Student: The target is an SCO family protein from unclassified Gammaproteobacteria.

Target sequence: MKKNLFFTVFLLFVNCICSAQHNEMHSHNNEVSIIDDGLFGNIIIDFELIDHNGAKVSIEDFSGQFLFIGFGFTNCPNVCPMMAFNIGNAVSSLGEGSKGIFISVDSERDTPEITHNYASNFGENMIGLSGSFEEINLVANNFNVSYAITKTQNNYTVQHTSNIYIVDQSGDLVDILPFSSSSSELIESIL

Starting minibinder: MIIKIKQKNGQEFVYEPDDDDEVEIEISPHDNGDSLTIYVYDDDGDEVIHIYISNIENIEYLEIT

Backbone model:
Amino acid sequence: MKKNLFFTVFLLFVNCICSAQHNEMHSHNNEVSIIDDGLFGNIIIDFELIDHNGAKVSIEDFSGQFLFIGFGFTNCPNVCPMMAFNIGNAVSSLGEGSKGIFISVDSERDTPEITHNYASNFGENMIGLSGSFEEINLVANNFNVSYAITKTQNNYTVQHTSNIYIVDQSGDLVDILPFSSSSSELIESIL
Amino acid sequence: MIIKIKQKNGQEFVYEPDDDDEVEIEISPHDNGDSLTIYVYDDDGDEVIHIYISNIENIEYLEIT
Repeated sequence: MKKNLFFTVFLLFVNCICSAQHNEMHSHNNEVSIIDDGLFGNIIIDFELIDHNGAKVSIEDFSGQFLFIGFGFTNCPNVCPMMAFNIGNAVSSLGEGSKGIFISVDSERDTPEITHNYASNFGENMIGLSGSFEEINLVANNFNVSYAITKTQNNYTVQHTSNIYIVDQSGDLVDILPFSSSSSELIESIL
Repeated sequence: MIIKIKQKNGQEFVYEPDDDDEVEIEISPHDNGDSLTIYVYDDDGDEVIHIYISNIENIEYLEIT
């Protein structure tokens, strides 16, 4: 009956999405100063995932383009559609020199086809990628993403930390912006 | 038992499994920091909870009496 203390921890994870974004440091000492530079130093801009054709794709396949990379899942109620919408509008305005990449952490439900069909609804320059648990966990660790999947009797929920990762044409990280960033803010990050 | 996980970015996560839950914990090394995976199974052996926490600094096991 009380198997749901984990559920309370999940709600804390969701709130930490915003903390990861600014490296919220209401924590104690003087680690406020680590807010972006130190944590960005731990991010590895690399992935190997599966596209809607079943092909493996990596960061090198997008060389020469600006990338806007977001993590989510297709059954996300509000945050993921807002993020994907803003990314989609940004890359649509920027044109073929850019791509929006939506990576699903929900590998059990979100096949590469499902993920791409979801992402492509937000614009022509949007790509959806997924993979196995192991492939997703490696990418999540590289981008410093945490997530939790809870399966209840009639429900299935996913919680995750996420930001929008902006990568330049050489594959280098340019900026990390909040998941709630507007299309204008995303476009300005590369100008 | 309470499991307290601290990430290198200063974030802390707390998970308290029920005593009846079957819980497996795996720590995996990565170039930018270790990760922690928690698997929780029901009575039928089906995975009901999967938690992935990236870039951990330490993990504490706190007993509740």

Tutor: All structures here are computed, and every verdict on binding is a prediction drawn from a modelled interface score, not a measurement.

Student: The first edit is Q11L. Binder Q11, in the second strand, has no lasting contact with the target. What does leucine do?

Tutor: Predicted affinity is about the same. The binder moves a little and the leucine meets target L12, but this hydrophobic contact seems to add little. The starting sequence remains the working design.

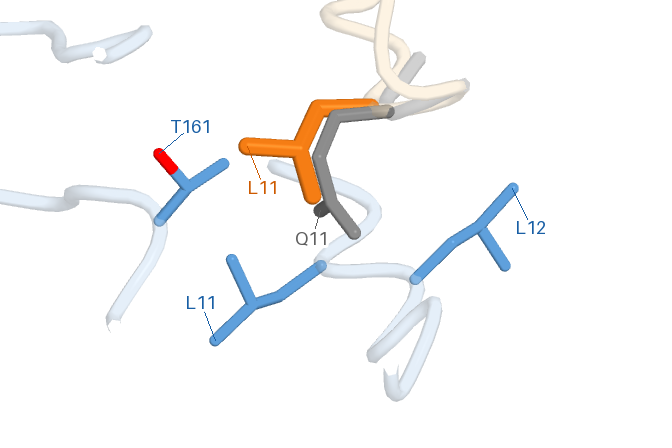
Q11L, with the old side chain in gray, the new one in orange, and target L11, L12 and T161 in blue. Throughout, dashed lines are the polar contacts of just the one model drawn; only those that persist from model to model count as bonds in the text.

Student: What about N55Q? This binder loop residue hydrogen-bonds to target N141 and N144.

Tutor: The variant is a poorer predicted binder, so the edit is dropped. It has no reliable placement on the target. Glutamine keeps the amide but adds a carbon, which may carry it past its partners.

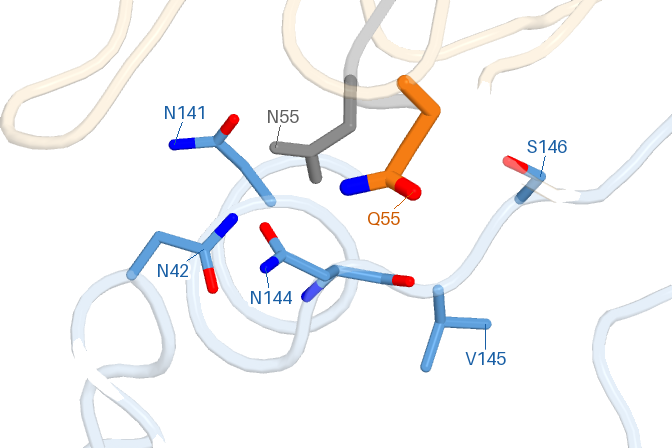
N55Q with target N141, N144 and S146.

Student: And D31S, at a binder loop position that makes no consistent contact?

Tutor: The score is essentially unchanged, as is the working design. Serine only grazes target I44 in a somewhat shifted complex, so removing this negative charge appears to matter little.

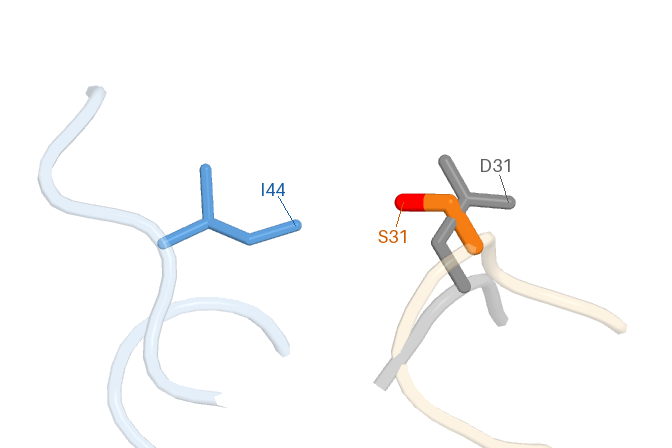
D31S beside target I44.

Student: Binder E16 is another loop acid without a regular partner. How does E16Q fare?

Tutor: Predicted affinity holds about level, and the edit is not kept. The binder shifts, but glutamine finds no partner either, which probably explains the indifference.

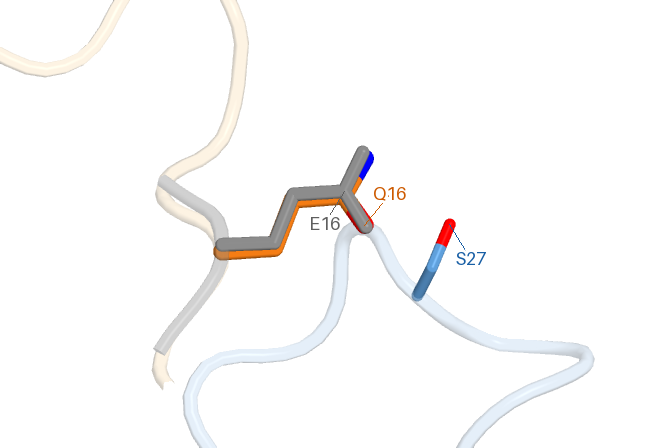
E16Q near target S27.

Student: Next is Y52F, in the binder's fifth strand. The tyrosine lies against target N137, A140, N141 and Y147, hydrogen-bonds to the N137 backbone, and pairs its own backbone with Y147.

Tutor: Predicted affinity increases greatly, and this becomes the working design. Phenylalanine keeps the packing and strand pairing, giving up the bond to N137 as the binder resettles. A hydroxyl must shed water and meet its partner at a suitable angle, so perhaps the ring sits more comfortably without one.

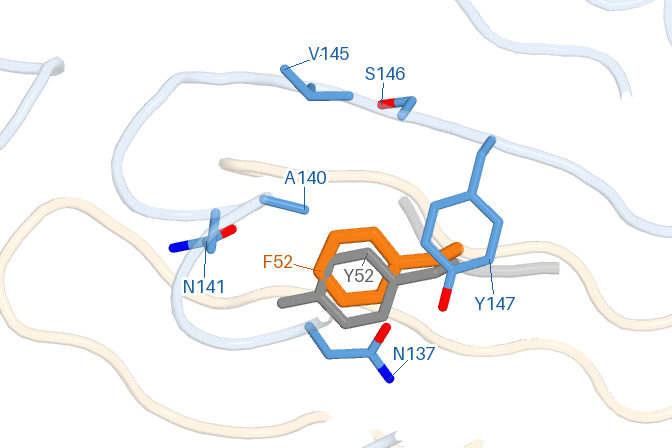
Y52F among target N137, A140, N141 and Y147.

Student: What happens with N32A? Binder N32, in a loop, touches target I44 and hydrogen-bonds to N141 and the N42 backbone.

Tutor: It is inferior by the score, and we leave it behind. Alanine still reaches I44 but has no amide for those bonds. Binder H30 gains a hydrogen bond to target N141, apparently too little to compensate.

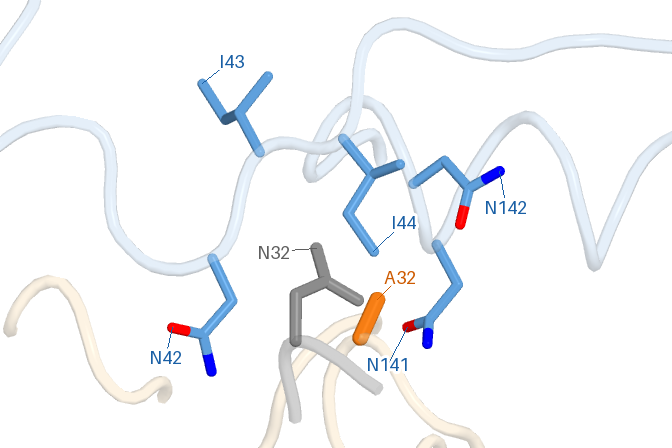
N32A with target N42, I44 and N141.

Student: How about E16V/D42Q? In the working design, binder E16 just brushes target F7, and binder D42, also in a loop, has no stable contact.

Tutor: Predicted affinity is far lower, so neither edit stays. The variant cannot be placed with confidence, and such sparse original contacts do not explain why. Either edit might disturb the binder's own loops.

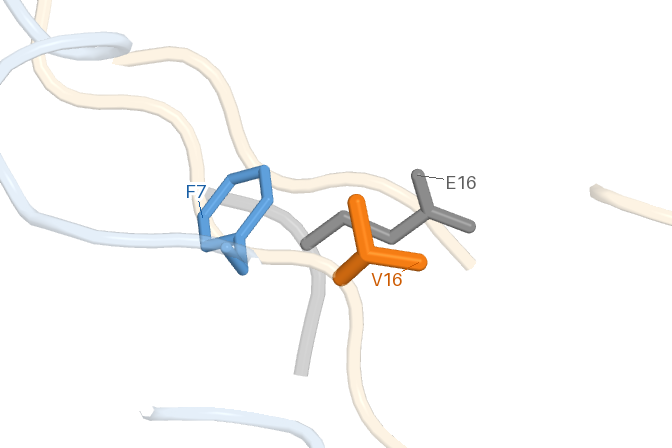
E16V near target F7, with the variant overlaid on the working design's pose.

Student: Now H50Y/F52Y, both in the fifth strand. Binder H50 rests against target F133 and Y147 and pairs with the I149 backbone. Binder F52 lies among target N137, A140, N141 and Y147.

Tutor: This is a poorer predicted binder, and F52 stays. Both tyrosines hydrogen-bond to target N137, but position 52 stops packing against N141, and binder S54 loses a bond to target S146. The result fits the earlier preference for phenylalanine, though H50Y may share the blame.

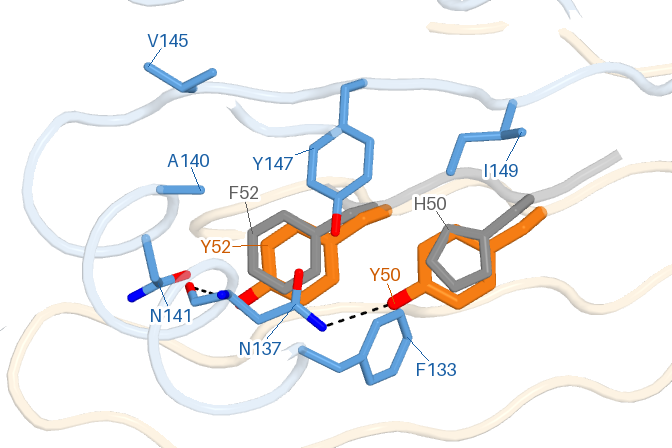
H50Y/F52Y with target F133, N137, N141 and Y147.

Student: What of Y15R/I51T? Binder Y15, in the second strand, contacts target F7, and binder I51, in the fifth, contacts target A148.

Tutor: Predicted affinity decreases, and the pair is set aside. The binder docks differently, with arginine hydrogen-bonding to target T150 and Q159, and threonine pairing with the target I149 backbone. Losing hydrophobic cover over A148 could contribute, but the edits cannot be separated.

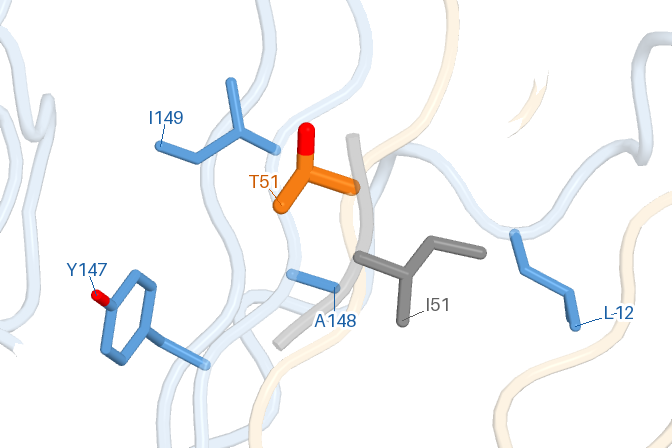
I51T with target Y147, A148 and I149.

Student: Does N32D change things? The binder's asparagine has those hydrogen bonds to target N42 and N141, plus the I44 contact.

Tutor: Predicted affinity is lower, so asparagine remains. Like alanine, aspartate keeps only the I44 contact. It has nearly asparagine's shape but cannot donate side-chain hydrogen bonds, suggesting that this site needs a donor for the target's backbone carbonyls.

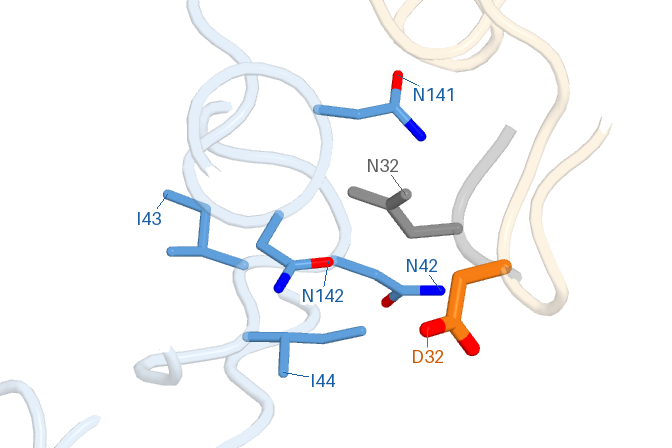
N32D with target N42, I44, N141 and N142.

Student: Then S54W. Binder S54, just past the fifth strand, nestles against target N141 and N144 and hydrogen-bonds to N144 and S146.

Tutor: The variant is far inferior by the score and is discarded. No dependable complex emerges. Tryptophan is probably too bulky for this close polar spot, and it lacks serine's hydroxyl.

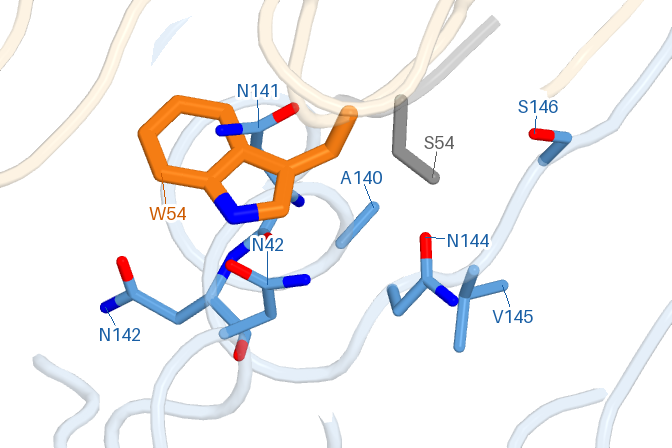
S54W overlaid on the working design's pose, with target N141, N144 and S146.

Student: What about N9K/I53F? Binder N9, in a loop, skims target N144, while binder I53, in the fifth strand, skims target S146.

Tutor: Predicted affinity decreases sharply, and we keep neither. The binder takes up a different position, with lysine against target H22 and phenylalanine against target A148. The larger side chains may not fit the earlier arrangement, though which one matters is unclear.

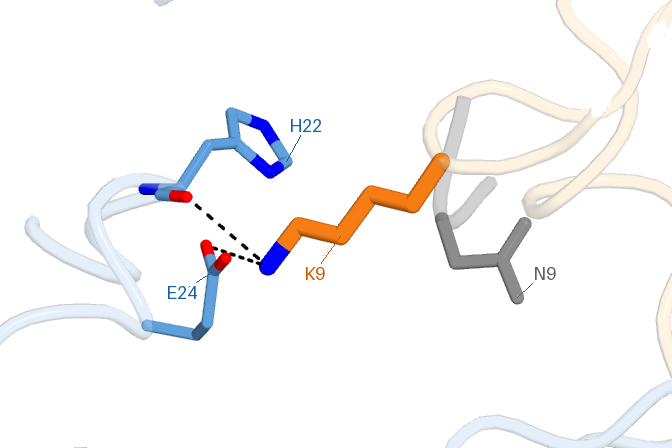
N9K near target H22 and E24.

Student: Next comes I49G, within the binder's fifth strand. The isoleucine makes only faint contact with target I149 and T150.

Tutor: It is a much better predicted binder and takes over as the working design. Glycine itself only brushes target I149, T150 and K151. However, the binder shifts, and its F13 now lies against target Y147, A148 and Q159. Glycine usually destabilizes strands, but here removing bulk may let another part of the binder settle closer.

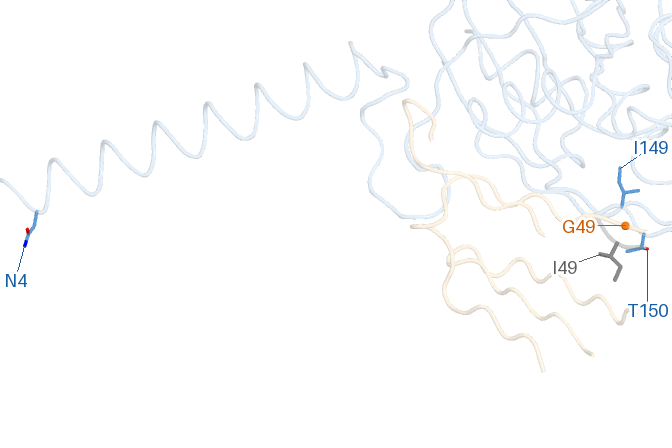
I49G with target I149 and T150.

Student: How does Q7S/N58L compare? Binder Q7, in the first strand, hydrogen-bonds to target S146, and binder loop residue N58 to target N144.

Tutor: Predicted affinity is much lower, so the working design stands. Serine finds no partner, and leucine trades the hydrogen bond for packing against target F40 and G41. Binder F13 also leaves target A148, and binder H30 leaves target L138 and N141. The lost polar links plausibly helped position the binder, but their separate roles are unknown.

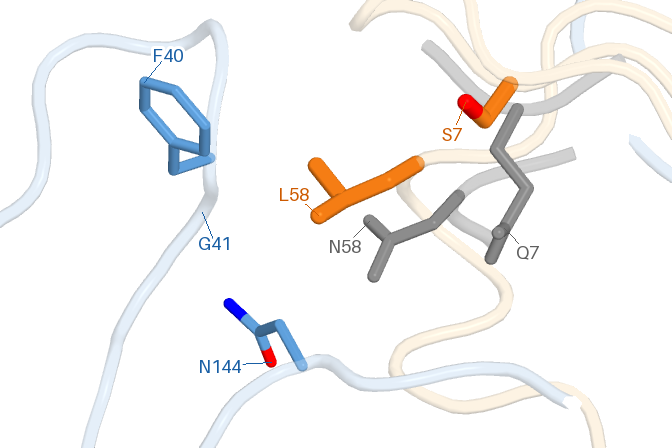
Q7S/N58L with target F40, G41 and N144.

Student: And F13Y/S35G? Binder F13 covers target S146, Y147, A148 and Q159, while binder S35, in the fourth strand, is only just in reach of target N141.

Tutor: That variant is inferior by the score and goes no further. Tyrosine retains only A148, and glycine has no lasting contact. Binder V48 picks up target T152, but binder Q7 and H30 lose partners. The added hydroxyl may displace the ring, or glycine may loosen its strand.

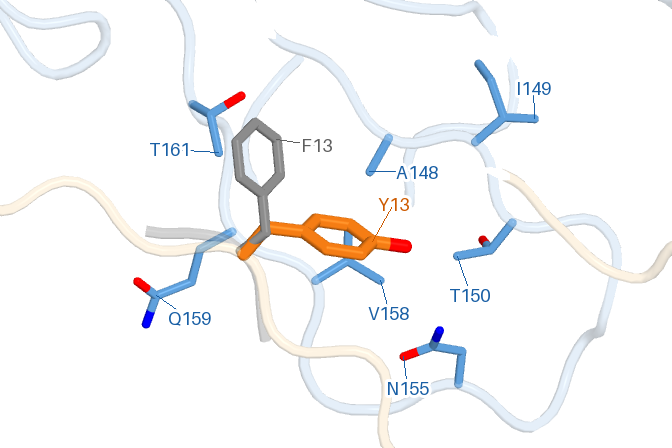
F13Y with target A148, I149 and Q159.

Student: What does H50R/S54H do? Binder H50 now contacts target F133, Y147 and I149, and binder S54 hydrogen-bonds to target N144, V145 and S146.

Tutor: Predicted affinity decreases, and both edits are dropped. Arginine forms a salt bridge with target E108 but loses the packing against Y147 and I149, and binder E47 ends up near the like-charged E108. Histidine keeps bonds to S146 but not to N144 or V145, and binder N32 loses bonds too. The salt bridge seems not to repay these combined disruptions.

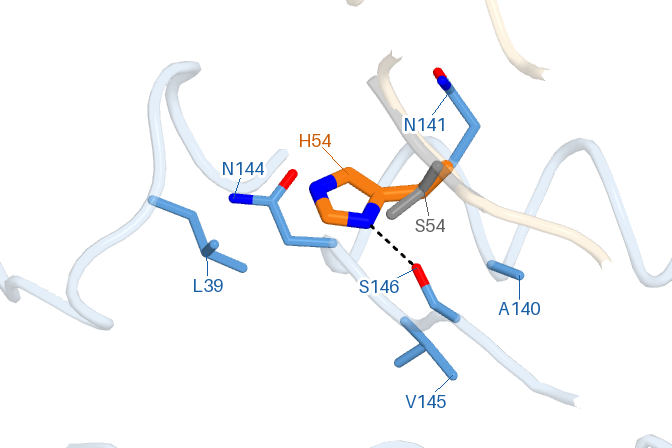
S54H with target L39, N144, V145 and S146.

Student: Consider H50Q/N58H. Binder H50 has that packing and its backbone pairing with target I149, and binder N58 bonds to target N144.

Tutor: This is a far poorer predicted binder, so we pass over it. Glutamine hardly reaches I149, and the new histidine only grazes target N23. Binder F13 loses target S146 and Y147, and binder Y15 loses target T150. The strand pairing appears to loosen, though either edit could be responsible.

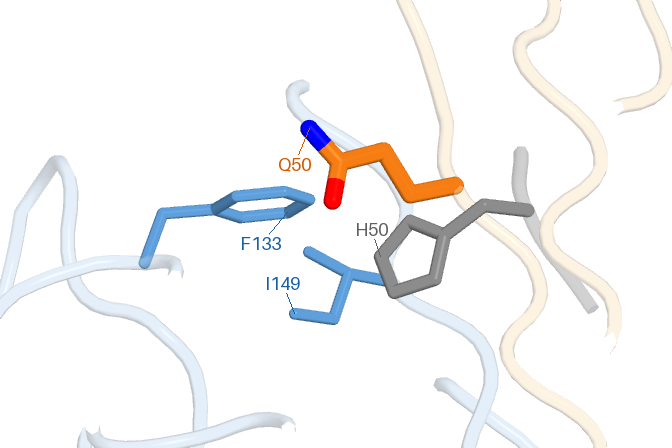
H50Q with target F133 and I149.

Student: What about V14T/D31P? Binder V14, in the second strand, lightly touches target Q159, and binder D31 lightly touches target I44.

Tutor: Predicted affinity is higher, and both edits enter the working design. Threonine only brushes target T157, while proline sits against target L138. Contacts with target N141 rearrange: binder N32 swaps a side-chain bond for a backbone one, binder S35 gains a bond, and binder F52 and S54 lose packing. Proline may stiffen the loop and cover the leucine, but neither edit is tested alone.

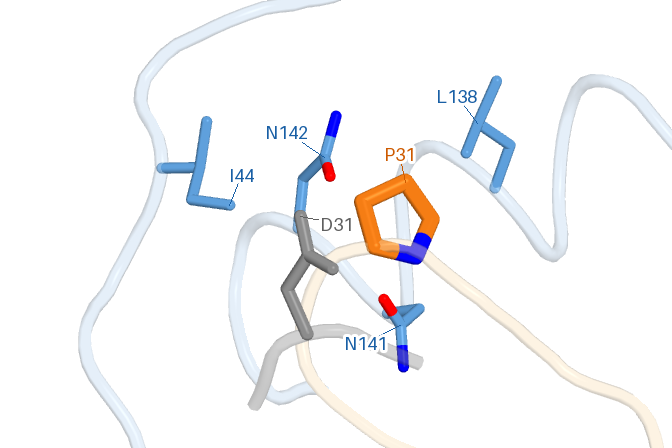
D31P with target I44, L138 and N141.

Student: Which design is best overall?

Tutor: The one carrying V14T/D31P/I49G/Y52F. It is far superior to the start by the score, and its interface is confidently modelled.

Final sequence: MIIKIKQKNGQEFTYEPDDDDEVEIEISPHPNGDSLTIYVYDDDGDEVGHIFISNIENIEYLEIT

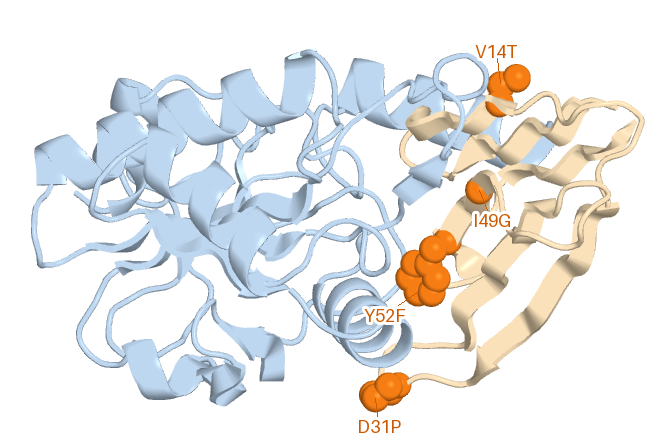
The final complex, with the target in pale blue, the binder in pale orange, and side chains that differ from the start as orange spheres.

Student: So what does this target want from a binder?

Tutor: The predictions favor backbone pairing along target Y147, I149 and K151, supplied by binder F52, H50 and V48. At binder position 52, they prefer a ring without a hydroxyl against target N137, A140 and Y147. At 49 they prefer glycine to isoleucine, apparently making way for binder F13 to cover target Y147 and A148. Binder H50 against target F133 and hydrophobic I51 over target A148 look worth keeping, although their replacements all come with other edits.

Around target N42, N141, N144 and S146, the predictions favor compact polar side chains: asparagine at binder 32 and 55, and serine at 54. With less certainty, they also support binder Q7 and N58, and P31 against target L138.

They argue against bulk at binder 54, a longer amide at 55, and losing the donor at 32. Nor do they reliably reward a new hydrogen bond or salt bridge when existing packing is lost along the way.